# Mutating an antibody Fv against an S4 domain protein

The target is an RNA-binding S4 domain-containing protein from a Pseudomonadota bacterium.

Target sequence: MIKERWLLNLDEKKLTVEVLTDYLTNAGTIKLNGEVIKAWEGSIWSGLPEPFEIAGHPAILTRRSLALNRHDLLIDGEKVSKKR

Starting Fv: VH: EVQLVESGPALVKPTQTLTLTCSFSGFSLSTKEIYISWIRQPPGKALEWLALIEITGPPAYITYSSSLKTRLTISKDTSKSQVVLTMTNMDPVDTATYYCARSIYTERSYPYDFDLWGRGTLVTVSS VL: QPVLTQPPSASGTPGQRVTISCSGSSSIFRLSPVSWYQQVPGTAPKLLIYGKNYRASGVPDRFSGSKSATSASLAISGLQSEDEADYYCAAVDFVGTNDLVFGGGTKLTVL

Numbering runs sequentially along each chain, without an antibody numbering scheme. The light chain covers a largely nonpolar target patch (P51, P58, I60, T62, L74) and the loop at G77 and E78. The heavy chain meets target R63 through A67, along with K79.

All structures and binding changes here are computed rather than measured, and reflect how a structure prediction model rates each interface. Each design mutates the reference, the best sequence so far, beginning with the starting Fv.

## 1. Light-chain R30A

Problem: R30 rests against target P58 and forms a backbone hydrogen bond with G77. Estimate whether R30A improves, impairs or maintains binding.

Solution: It likely improves binding, and R30A enters the reference. Alanine keeps both contacts, so the long charged side chain appears unnecessary, though the contacts do not explain the gain.

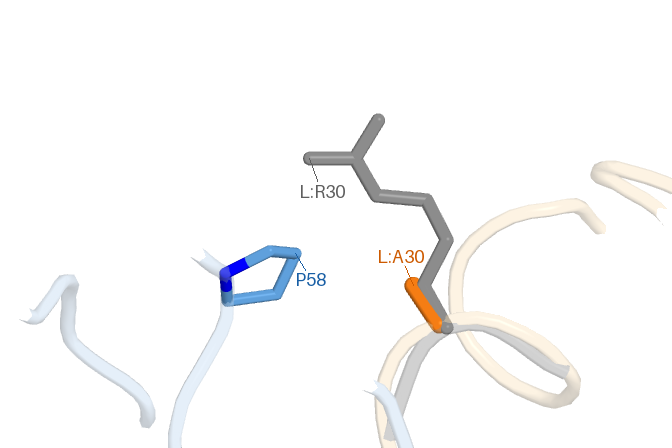
Light-chain R30A beside target P58, with the old side chain gray, the new one orange and the target blue. Here and below, any dashes link polar atoms that lie close in one sampled model; a bond that most other predictions lack is treated as absent in the text.

## 2. Light-chain F94L

Problem: F94 lies against target I60, T62 and L74. Is F94L likely to strengthen binding?

Solution: No, it probably weakens it, so F94 stays. Leucine touches I60 and T62 but misses L74, suggesting that it is too small to span the patch.

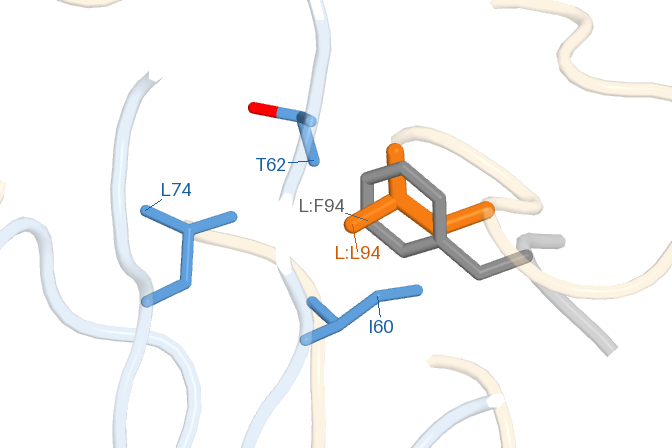
Light-chain F94L with target I60, T62 and L74.

## 3. Light-chain V95M

Problem: V95 only grazes target P51. Does V95M weaken binding?

Solution: No, predicted binding looks unaffected, and V95 stays. Methionine settles against P51, but this contact apparently adds little.

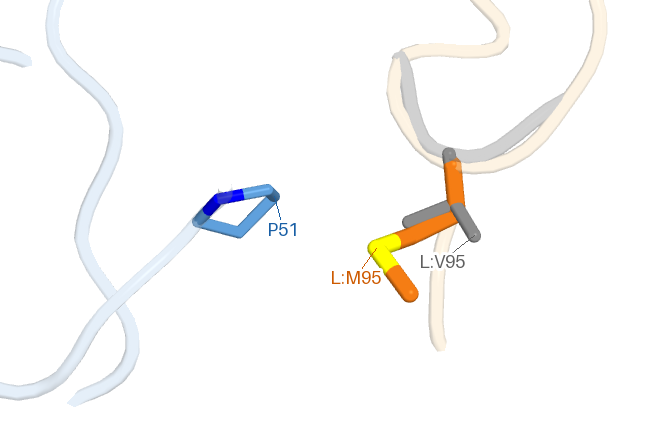
Light-chain V95M with target P51.

## 4. Heavy-chain Y110W

Problem: Y110, in CDR-H3, has no consistent target contact. What affinity change is expected for Y110W?

Solution: An increase is expected, and Y110W joins the reference. The larger ring reaches target L74, plausibly burying more nonpolar surface. Heavy-chain Y61 also gains contacts along target R63 to S65.

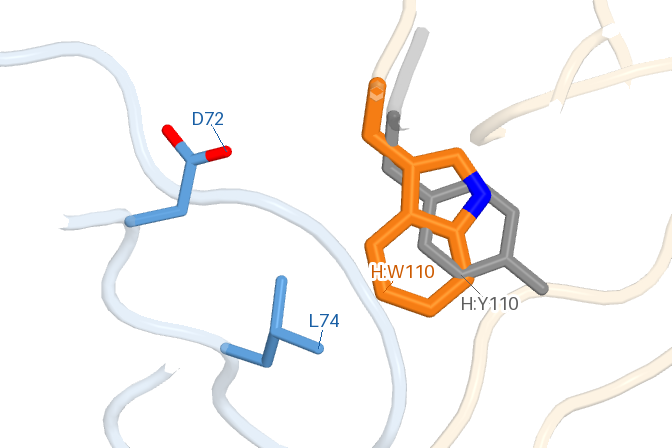
Heavy-chain Y110W with target D72 and L74.

## 5. Heavy-chain Y35S

Problem: Y35 leans on target R64 and hydrogen-bonds to its backbone. Estimate whether Y35S improves, impairs or maintains binding.

Solution: It likely maintains binding, and the reference keeps Y35. Serine makes no lasting contact, but new packing elsewhere, including heavy-chain E33 against target L68, may compensate.

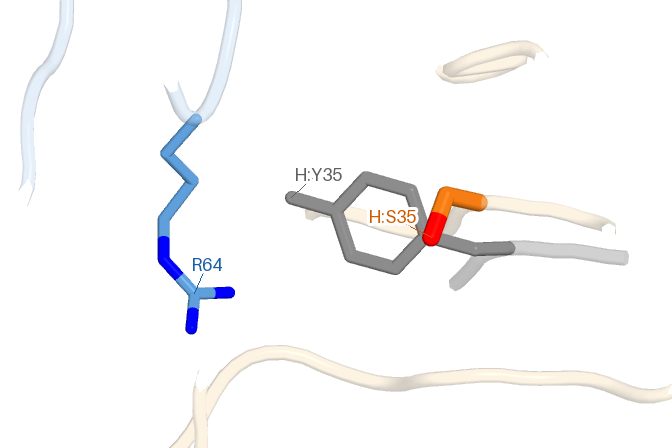
Heavy-chain Y35S with target R64.

## 6. Light-chain P33S

Problem: P33, in CDR-L1, sits against target G77. Is P33S likely to strengthen binding?

Solution: No, it probably weakens it greatly, so P33 stays. Serine gains a backbone hydrogen bond with G77, while light-chain K67 loses its bond to that residue. Proline's rigid ring may hold the loop in a shape that fits.

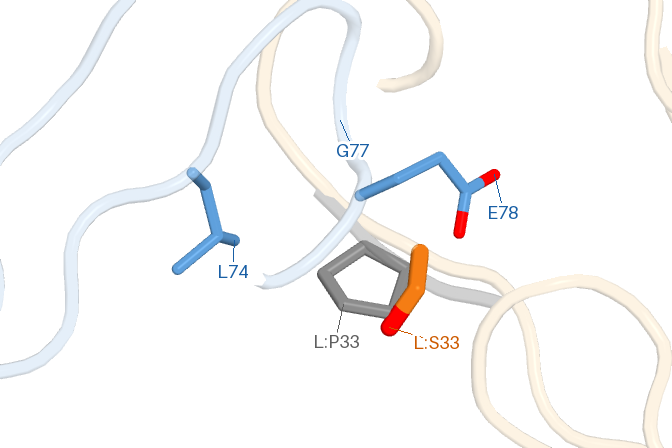
Light-chain P33S with target L74, G77 and E78.

## 7. Heavy-chain Y61F

Problem: Y61 lies along target R63 to L66 and hydrogen-bonds to the R63 backbone. Does Y61F weaken binding?

Solution: No, modelled binding is about the same, and Y61 stays. Phenylalanine loses the hydrogen bond but preserves the packing, so the hydroxyl seems dispensable.

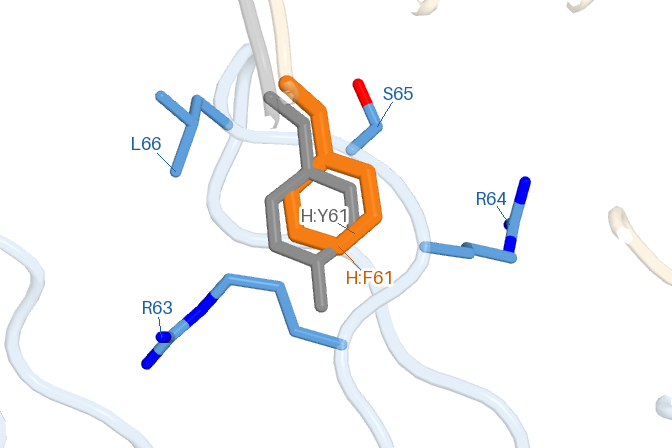
Heavy-chain Y61F with target R63, R64, S65 and L66.

## 8. Heavy-chain E54R

Problem: E54 touches target S65 and hydrogen-bonds to it. What affinity change is expected for E54R?

Solution: A large decrease is predicted, so E54 stays. Arginine scarcely meets S65, and neighbouring contacts with target R64, L66 and R70 disappear. A long positive side chain probably fits poorly beside this arginine-rich loop.

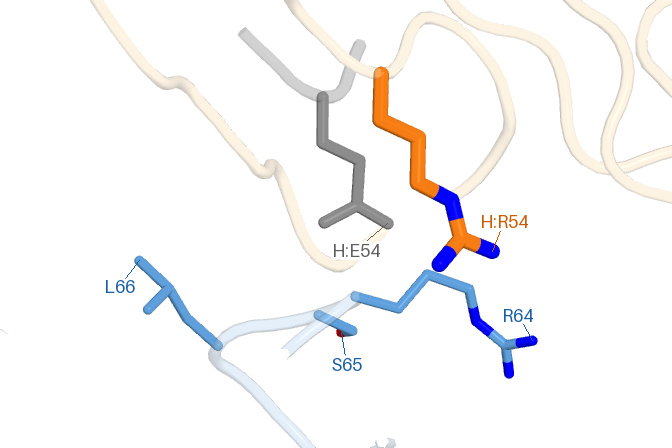
Heavy-chain E54R with target R64, S65 and L66.

## 9. Heavy-chain E107I

Problem: E107 hydrogen-bonds to target S81. Estimate whether E107I improves, impairs or maintains binding.

Solution: It likely impairs binding, and E107 is retained. Isoleucine bonds to target K79 through its backbone, but the S81 bond is gone. An acidic side chain presumably better suits this polar stretch, which carries K79 and K83.

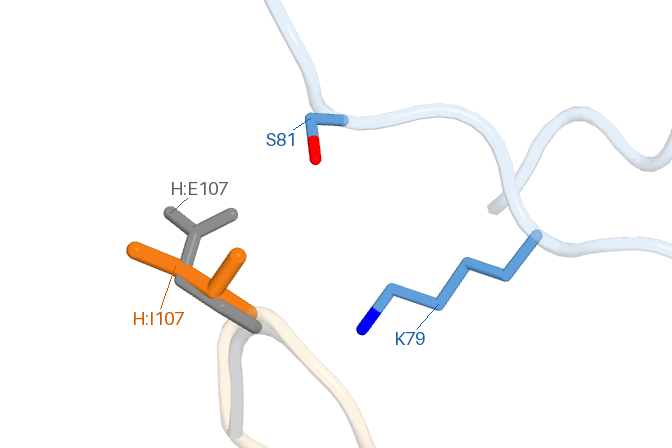
Heavy-chain E107I with target K79 and S81.

## 10. Heavy-chain P111K

Problem: P111, in CDR-H3, rests on target R64. Is P111K likely to strengthen binding?

Solution: Yes, likely, and P111K enters the reference. Lysine hydrogen-bonds to the target R63 backbone, and salt bridges form from heavy-chain E107 to target K83 and from light-chain K67 to target E78. These gains seem to outweigh the losses, which include the bond from heavy-chain E54 to target S65.

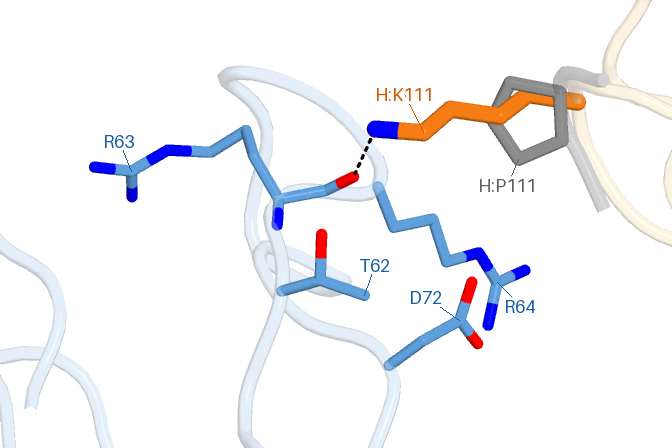
Heavy-chain P111K with target T62, R63, R64 and D72.

## 11. Light-chain S32D

Problem: S32, in CDR-L1, just brushes target G77. Does S32D weaken binding?

Solution: Yes, predicted binding falls sharply, so S32 stays. Aspartate only skims target L74 and G77, and light-chain L31 loses target P58. A larger, charged group may unsettle the loop beside this nonpolar surface.

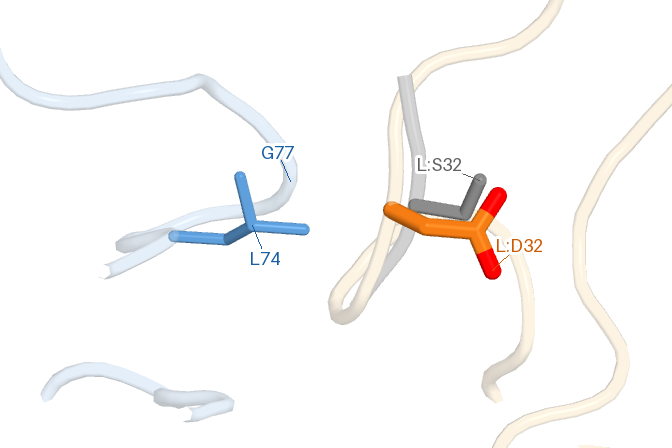
Light-chain S32D with target L74 and G77.

## 12. Light-chain F94L

Problem: F94 still covers target I60, T62 and L74, but heavy-chain W110 now touches L74 too. What affinity change is expected for F94L in this reference?

Solution: A large decrease is expected, and F94 stays. Leucine again misses L74, and both salt bridges gained in design 10 disappear. W110 apparently cannot stand in for the phenyl ring.

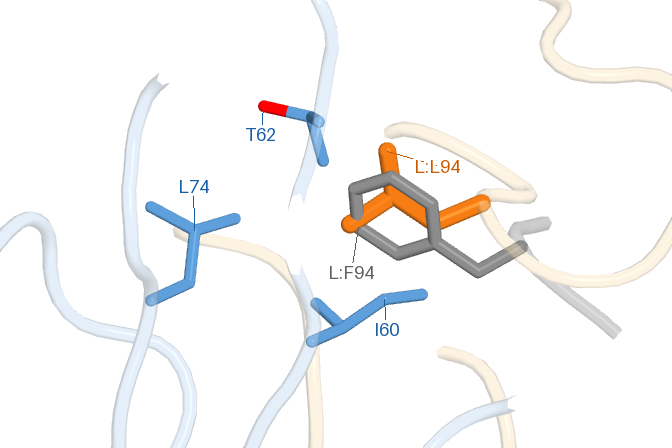
Light-chain F94L with target I60, T62 and L74.

## 13. Light-chain S32K

Problem: S32 makes only glancing contact with target G77. Estimate whether S32K improves, impairs or maintains binding.

Solution: It likely impairs binding severely, so S32 remains. The model finds no reliable binding arrangement, leaving no contacts to interpret. Since both charges fare badly, size or burial of charge may be the obstacle.

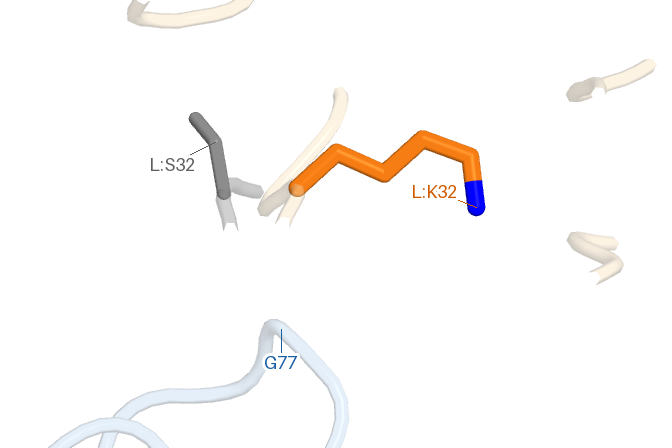
Light-chain S32K with target G77.

## 14. Light-chain S32Y

Problem: S32 hardly reaches target G77, and tyrosine offers an uncharged ring. Is S32Y likely to strengthen binding?

Solution: No, it probably weakens it greatly, and S32 stays. Tyrosine reaches target I60 and L74, but light-chain P33 loses G77 and light-chain K52 loses its backbone bond to target E78. Aspartate, lysine and tyrosine are all larger than serine, so limited room is the simplest shared explanation.

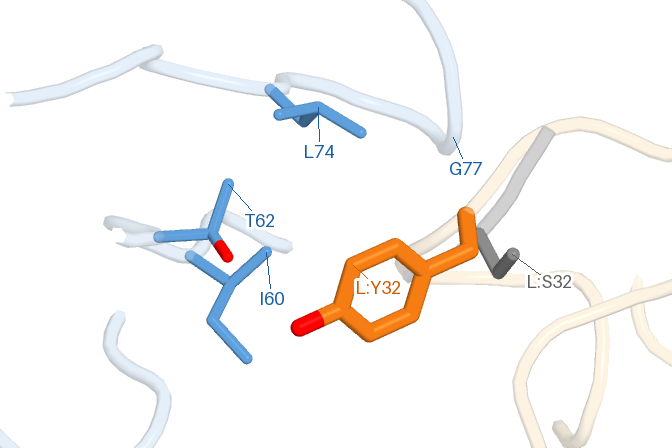
Light-chain S32Y with target I60, T62, L74 and G77.

## 15. Heavy-chain S109T

Problem: S109 hydrogen-bonds through its backbone to target K79. Does S109T weaken binding?

Solution: No, computed binding looks unaffected, and S109 stays. Threonine keeps the backbone bond, which probably depends little on an added methyl group.

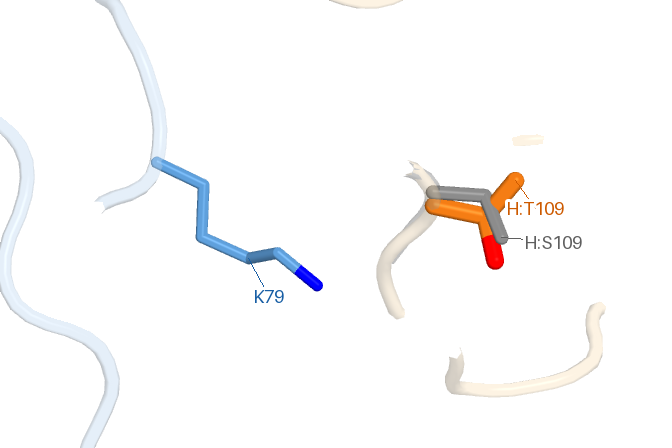
Heavy-chain S109T with target K79.

## 16. Light-chain K52T

Problem: K52 lies against target E78 and forms a backbone hydrogen bond to it. What affinity change is expected for K52T?

Solution: None to speak of is predicted, so K52 stays. Threonine also hydrogen-bonds to E78, suggesting that a positive charge is optional here.

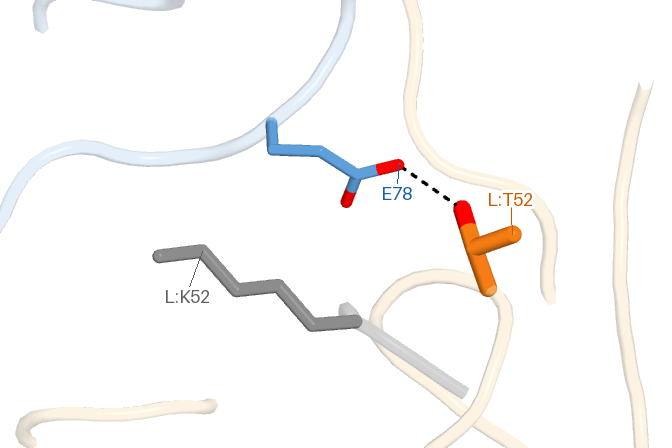
Light-chain K52T with target E78, the old binder overlaid on the new pose.

## The final design and what the target wants

The best design overall is design 10, carrying light-chain R30A and heavy-chain Y110W/P111K. It is predicted to bind far better than the starting Fv, with a confidently modelled interface.

Final Fv: VH: EVQLVESGPALVKPTQTLTLTCSFSGFSLSTKEIYISWIRQPPGKALEWLALIEITGPPAYITYSSSLKTRLTISKDTSKSQVVLTMTNMDPVDTATYYCARSIYTERSWKYDFDLWGRGTLVTVSS VL: QPVLTQPPSASGTPGQRVTISCSGSSSIFALSPVSWYQQVPGTAPKLLIYGKNYRASGVPDRFSGSKSATSASLAISGLQSEDEADYYCAAVDFVGTNDLVFGGGTKLTVL

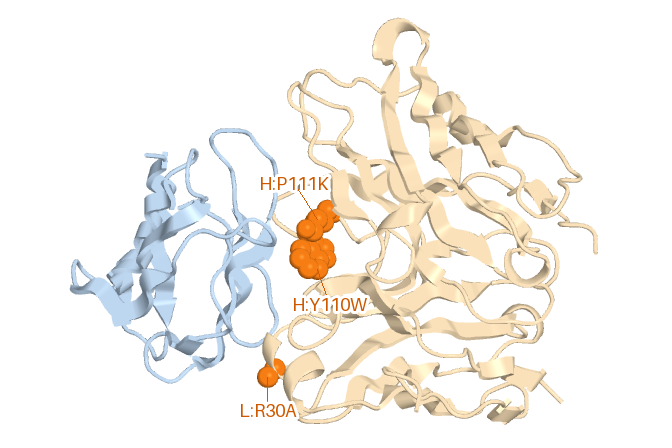
The final complex, with the target pale blue, the binder pale orange and the side chains that differ from the start as orange spheres.

On the nonpolar patch, the predictions favor aromatic side chains: light-chain F94 across target I60, T62 and L74, and heavy-chain W110 on L74. Beside target P58 and G77, they favor compact light-chain residues A30, S32 and P33, with L31 supplying nonpolar packing.

On the polar side, they favor heavy-chain K111 donating a hydrogen bond to the target R63 backbone, and glutamates at heavy-chain 54 and 107, near target S65 and K83 respectively. The CDR-H3 backbone holds target K79. Heavy-chain 35, 61 and 109 and light-chain 52 and 95 tolerate the mutations tried, without gain.

The predictions argue against enlarging light-chain S32, trading light-chain P33 for serine or F94 for leucine, reversing the charge of heavy-chain E54, or making heavy-chain E107 nonpolar.